Researcher: The target is a type II toxin-antitoxin system HicB family antitoxin from Paenibacillus.

Target sequence: MDNKYMITIKKWSDDIDGTYFVAKVPELKGCMSDRDTIKEALVNVREAISGYLEVLIESGETIPRPRNDKEIVQLLGEYTKEEIAECYQAVDKLRSIIDQLNKM

Starting minibinder: SPEELEAIIEKARREKILDLMIVLVVDEVERHYDDIEEVIIEPVPNLPPGISQAVIEFKRPSGTLTVLITITLLNGVLRVDVEVTYTPSPDHQ

Predicted complex (target, then binder):
Amino acid sequence: MDNKYMITIKKWSDDIDGTYFVAKVPELKGCMSDRDTIKEALVNVREAISGYLEVLIESGETIPRPRNDKEIVQLLGEYTKEEIAECYQAVDKLRSIIDQLNKM
Amino acid sequence: SPEELEAIIEKARREKILDLMIVLVVDEVERHYDDIEEVIIEPVPNLPPGISQAVIEFKRPSGTLTVLITITLLNGVLRVDVEVTYTPSPDHQ
């Protein structure tokens, strides 16, 4: 998809729900999602972007929120083994760098 | 032309791989820190053909961890890489 938007995800806390994360898309006013983790907020706000753009085109009712966020395992099913391997070697590099930074 | 179609397909595919990498990076960083206060995810524009990038900033009280994700897919050759920088915060509240 060529239309990539900036996403901001901010931590919030309250006495009832505890800590959660709110993802917003500054360029799409009102396009937002909240979830218990950053990755869930990210995945869900991307789904909300698709629904938001569809509503702007069709002027229909808001599509119901997904009851469950996608698991990483489900997302991996959309990619080849080569693509997954390349991604995870880069993730392994990231983990190594973070481990080094945390020992300083 | 077949060459132009292949380039369009490759562009769509590397953008989809970038979308996966953004999720994987967020998941990995989130596993290491429980004090992340803000994440800014921004695509990088105006890149050469075959390259897609995004920058992710993880803002913590101690500083900002910045991850640059690079996806290169050109003529069927795929490479995925990350670059990581940590910028400590000034000692202010």

Modeller: All structures and binding effects here are computed estimates, untested by experiment.

Researcher: Would ordering I22L with D81Q give me a better binder than I have now?

Modeller: No, a predicted equivalent. Binder Ile22 rests against target Leu42 and Arg46, while leucine only grazes Leu42. Neutral glutamine gives up binder Asp81's salt bridge to target Lys93, which therefore seems dispensable. The starting design remains our baseline.

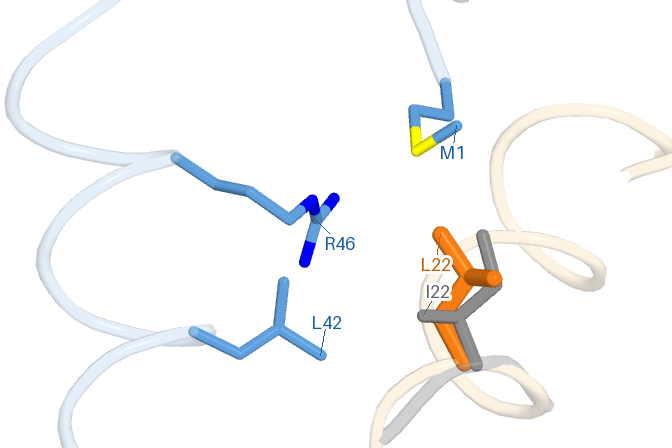
I22L near target Met1, Leu42 and Arg46, with the old side chain gray, the new one orange and target residues blue. Dashes in these pictures mark polar contacts in a single prediction; some don't hold up in repeat predictions, and the text doesn't count them.

Researcher: Do V25S and Y86H push affinity up or down?

Modeller: Neither direction, the predictions suggest. Small, polar serine loses most of binder Val25's contact with target Leu94, while histidine's ring lies against target Leu101 as tyrosine's does. Nonpolar contacts elsewhere come and go, perhaps balancing out.

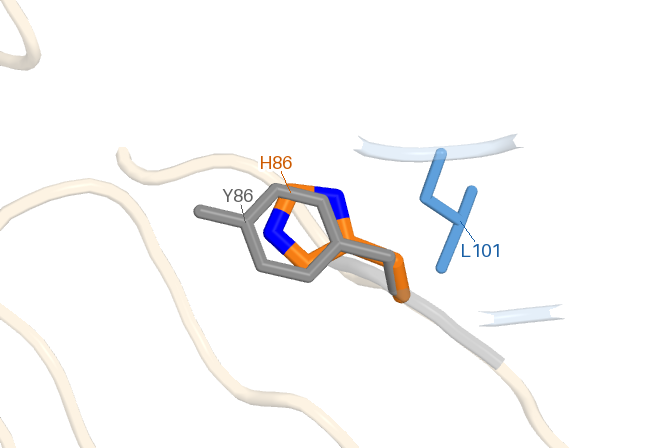
Y86H beside target Leu101.

Researcher: R13E with E37R would impair recognition of the target. True?

Modeller: Not true; predicted recognition stays steady. Binder position 13 loses its hydrogen bond to target Glu78's backbone and swaps a salt bridge with target Glu83 for a like-charge encounter. The contacts don't explain why that is tolerated. Binder position 37 pairs with target Lys11 through the backbone, which either residue can supply.

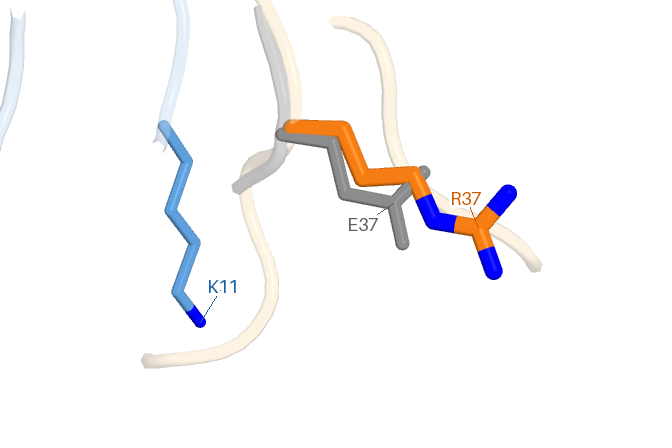
E37R beside target Lys11.

Researcher: Would L20F with E30M give me a better binder?

Modeller: No, the modelled binding is similar. Binder position 20 keeps target Tyr79 and trades Leu76 for Cys87. Methionine still touches target Ile38, but lacks binder Glu30's hydrogen bonds to the backbone of target Ile38 and Lys39. New contacts around target Leu76 may compensate.

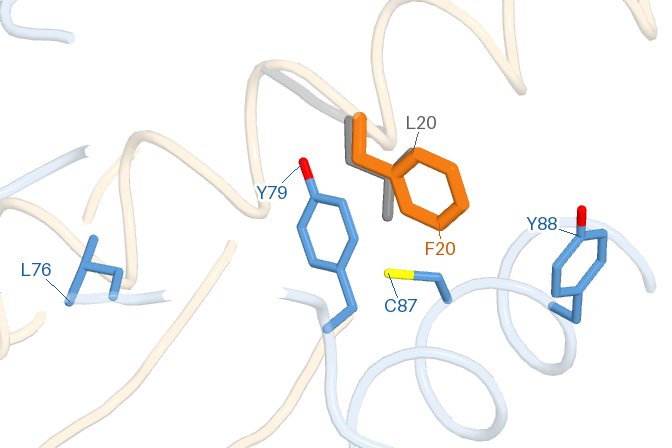
L20F among target Leu76, Tyr79, Cys87 and Tyr88.

Researcher: Which way does I8L move affinity?

Modeller: Neither way, by the prediction. Neither isoleucine nor leucine makes a lasting target contact here, so this conservative change probably has little to act on.

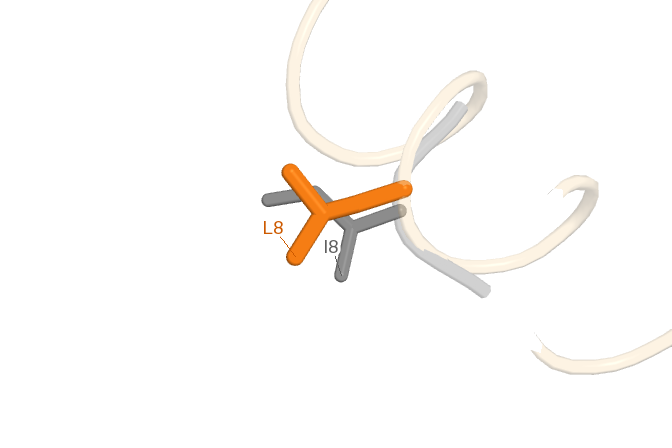
I8L, with no target residue close enough to draw.

Researcher: Is it true that I36V with E37M would impair recognition?

Modeller: No, recognition is expected to hold. Valine, though shorter, still reaches target Ile38. Methionine preserves the backbone pairing with target Lys11, again suggesting that the side chain at binder position 37 matters little.

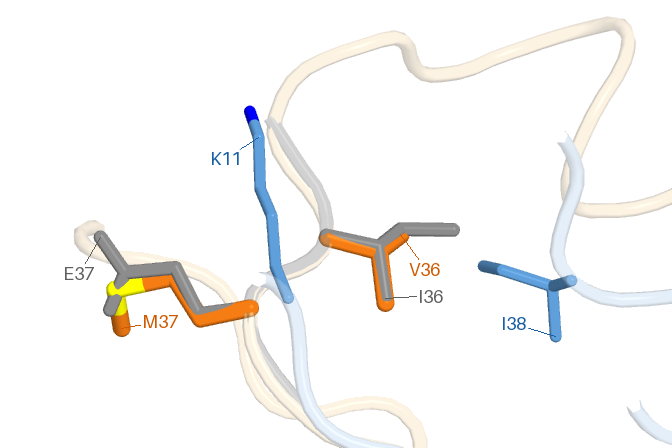
I36V and E37M with target Lys11 and Ile38.

Researcher: Would ordering K16D with H32E get me a better binder?

Modeller: Yes, it is predicted to be better and becomes the baseline. Binder position 16 loses its salt bridge to target Glu78 and its packing against target Tyr79, though its backbone still bonds to that tyrosine. Binder Glu32 keeps histidine's contact with target Ile98 but brings negative charge near target Asp99. These contacts don't account for the gain, and neither change can be credited alone.

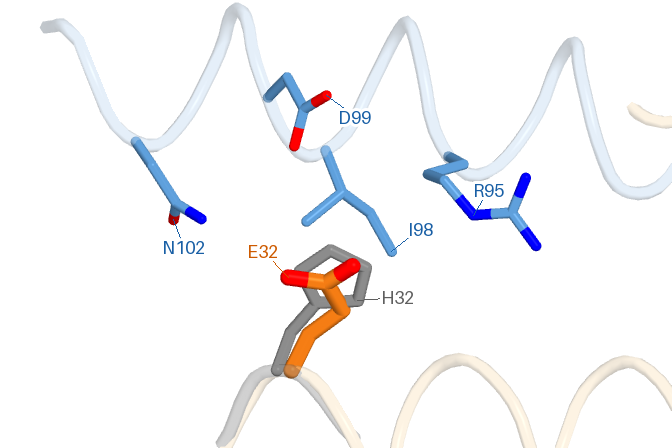
H32E near target Arg95, Ile98, Asp99 and Asn102.

Researcher: I'd welcome your opinion on whether V23D with V80F raises or lowers affinity.

Modeller: Computed affinity stays about level. Binder position 23 exchanges packing against target Lys39 and Val43 for a salt bridge with Arg46, plausibly an even trade. The bulkier binder Phe80 retains target Glu86 and Cys87, touching Glu83 instead of Ala90. Neither change is kept.

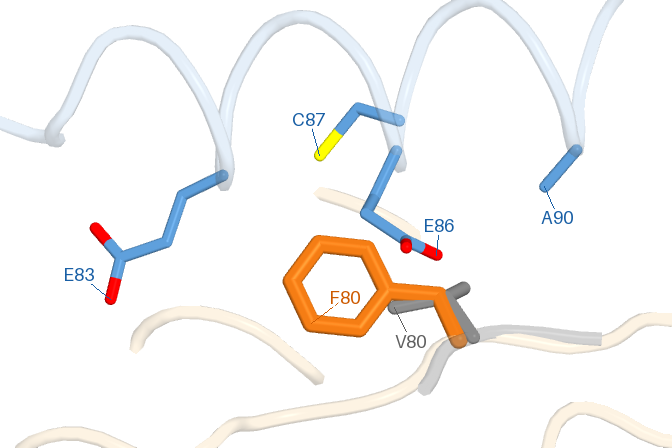
V80F among target Glu83, Glu86, Cys87 and Ala90.

Researcher: D16K with D27E would impair recognition. True?

Modeller: Not true; predicted recognition improves, making this the baseline. Restored binder Lys16 reaches further than aspartate, lying against target Leu76 and Tyr79 and hydrogen bonding to Gly77's backbone. Binder Glu27 keeps the salt bridge to target Lys39 but loses contact with Ile72. Binder Ala12 and Arg13 also gain contacts with target Leu76, which may help, though the two changes' effects can't be separated. We now carry D27E and H32E.

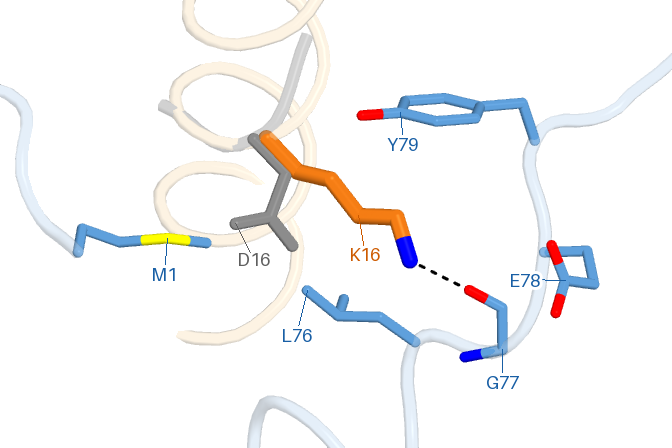
D16K near target Leu76, Gly77, Glu78 and Tyr79.

Researcher: Would I8V with E42D make a better binder than that?

Modeller: No, an equivalent one is expected. Both side chains shorten but keep their character and their partners: binder position 8 touches target Ile72, as it now does in the baseline, and binder position 42 stays against target Met6.

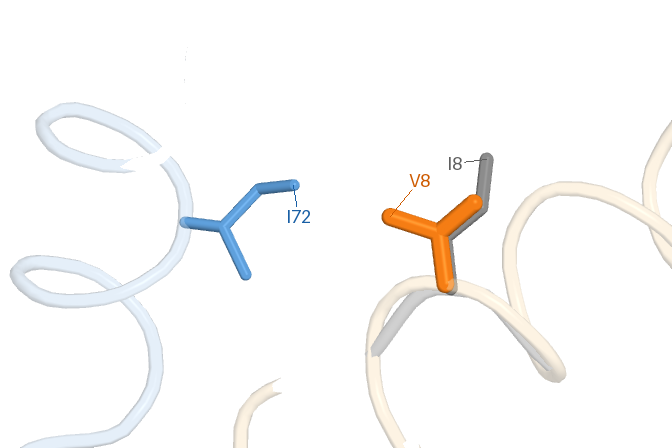
I8V beside target Ile72.

Researcher: Does E30K send affinity up or down?

Modeller: Down, in the prediction, and the binder shifts on the target. Binder Glu30 nestles against target Thr37 and Ile38 and accepts hydrogen bonds from the backbone of Ile38 and Lys39. These begin a target helix, where exposed amide groups suit a negative side chain. Lysine bonds to target Lys4's backbone instead. Since the design with methionine here holds steady, the positive charge may matter more than the lost bonds.

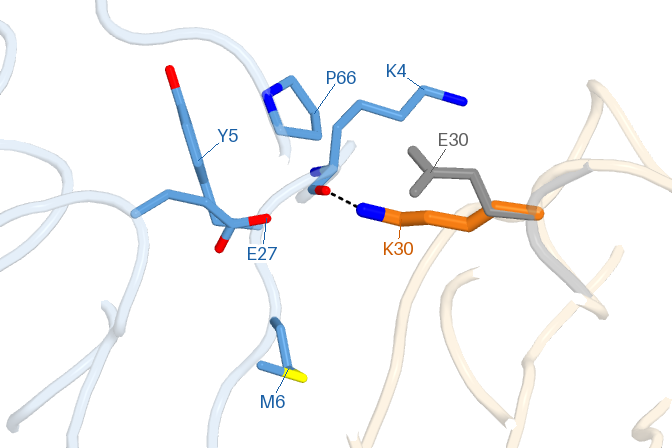
E30K, with the old binder laid onto the new pose, near target Lys4, Tyr5 and Met6.

Researcher: Suppose I say E27R with L65F impairs recognition. Is that true?

Modeller: True; predicted recognition is far worse. Binder Arg27 still touches target Lys39, but loses the salt bridge and sits near the likewise positive target Arg95. Binder Phe65 adds target Leu94 and Leu101 to leucine's contact with Ile98, while binder Tyr33 loses its packing against target Ile98 and Asn102. Charge repulsion, crowding by the ring, or both could be responsible.

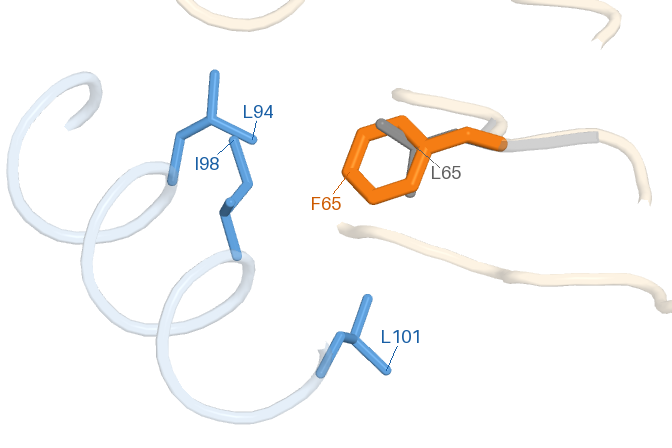
L65F among target Leu94, Ile98 and Leu101.

Researcher: Would I get a better binder by ordering I22F with E38K?

Modeller: No, a worse one is predicted. Binder Ile22 only brushes target Asn3, Leu42 and Arg46 in this baseline, and the larger ring gains no firmer hold. Binder Glu38 lies against target Lys10, whereas lysine hardly reaches it. An awkward ring fit or the meeting of positive side chains might explain the decline.

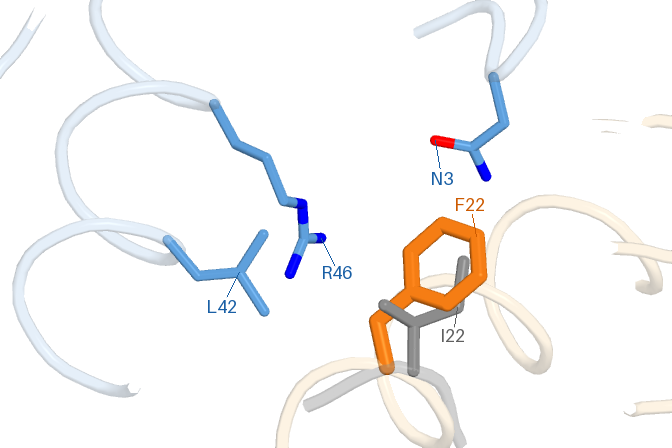
I22F near target Asn3, Leu42 and Arg46.

Researcher: What is your view of K16R with D19N: affinity up or down?

Modeller: Neither, as modelled. Binder Arg16, long and positive like lysine, keeps the contacts with target Leu76, Gly77 and Tyr79, apart from its backbone bond to the tyrosine. Binder Asn19 loses aspartate's salt bridge to target Arg46, but its hydrogen bonds to target Asp2, Asn3 and Arg46 may make up the difference.

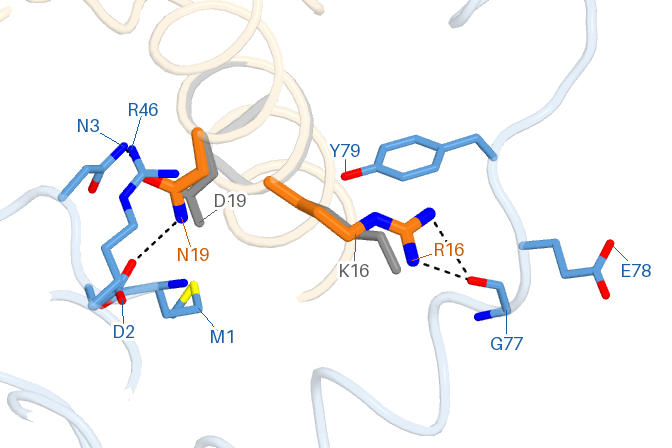
K16R and D19N with target Asp2, Asn3, Arg46, Gly77 and Tyr79.

Researcher: I9M with V39A would impair recognition. True?

Modeller: Not true; computed recognition holds steady. Binder Ile9 skims target Leu76, while methionine settles against Leu75. Alanine loses binder Val39's contact with target Ile38 but retains the backbone pairing with target Ile9, perhaps this position's more important job.

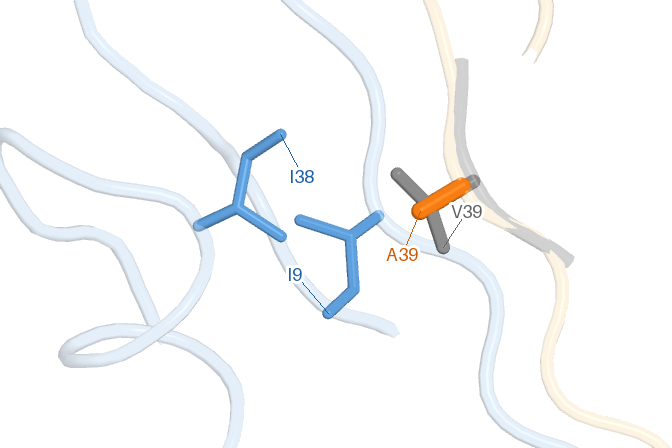
V39A with target Ile9 and Ile38.

Researcher: Would I40V alone give me a better binder?

Modeller: No, a comparable one in the predictions. Binder Ile40 makes only glancing contact with target Met6 and Ile7. Valine sits more firmly against Met6, apparently too small a difference to matter, so the baseline stands.

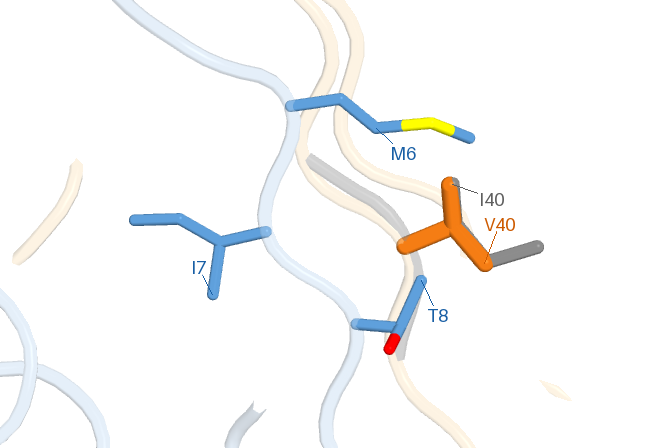
I40V near target Met6, Ile7 and Thr8.

Researcher: Does R31K push affinity up or down?

Modeller: Up, according to the prediction, so it joins the baseline. Binder Arg31 lies close to target Arg95, whereas lysine has no persistent target contact. Lysine is also positive, so any relief from repulsion probably comes from where its charge sits. Binder Ile9 also gains contact with target Ile72, and binder Glu15 a hydrogen bond to target Asn68.

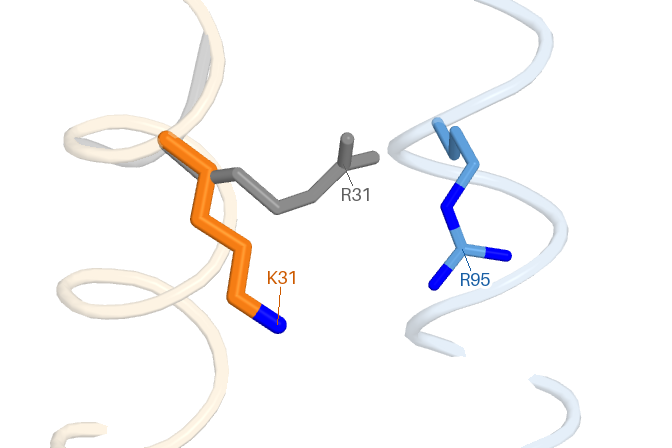
R31K beside target Arg95.

Researcher: I41V would impair recognition of the target. True?

Modeller: True, predicted recognition suffers. Valine keeps the backbone pairing with target Ile7 but, being a carbon shorter, loses binder Ile41's contact with target Leu42. That nonpolar reach seems to matter, although binder Glu15 also loses its bonds to target Lys4 and Asn68, and binder Lys31 comes near target Arg95.

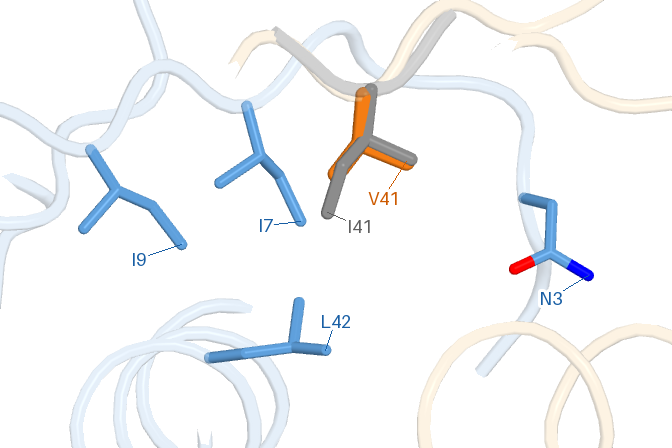
I41V among target Asn3, Ile7, Ile9 and Leu42.

Researcher: Which design is best overall?

Modeller: The one carrying D27E, R31K and H32E. It is predicted to be far better than the start, with a confidently modelled interface.

Its sequence: SPEELEAIIEKARREKILDLMIVLVVEEVEKEYDDIEEVIIEPVPNLPPGISQAVIEFKRPSGTLTVLITITLLNGVLRVDVEVTYTPSPDHQ

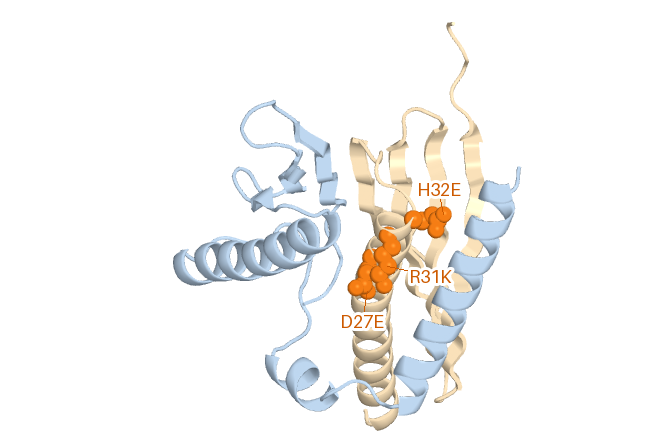
The whole final complex, with the target pale blue, the binder pale orange and side chains that differ from the start as orange spheres.

Researcher: What does this target want from a binder?

Modeller: The predictions favor a long helix with a nonpolar face: binder Leu20, Met21 and Leu24 cover target Tyr79, Cys87, Tyr88 and Val91, while binder Val26 meets target Ile38 and Leu42. Long, positive binder Arg13 and Lys16 engage the target from Leu76 to Tyr79. Further along, acidic side chains are favored, with binder Glu27 pairing with target Lys39, binder Glu28 with target Arg95, and binder Glu30 capping the target helix at Ile38. Binder Glu32 and Tyr33 cover target Ile98.

They also favor a strand whose backbone, at binder positions 37, 39 and 41, pairs with target Lys11, Ile9 and Ile7. The first two tolerate other side chains, but position 41 prefers isoleucine's reach. On another strand, nonpolar binder Val80, Val82 and Val84 line the target's last helix.

The predictions argue against lysine at binder position 30, valine at 41 and positive charge close to target Arg95. They also disfavor E27R with L65F and I22F with E38K, though each change's share in those pairs is unresolved.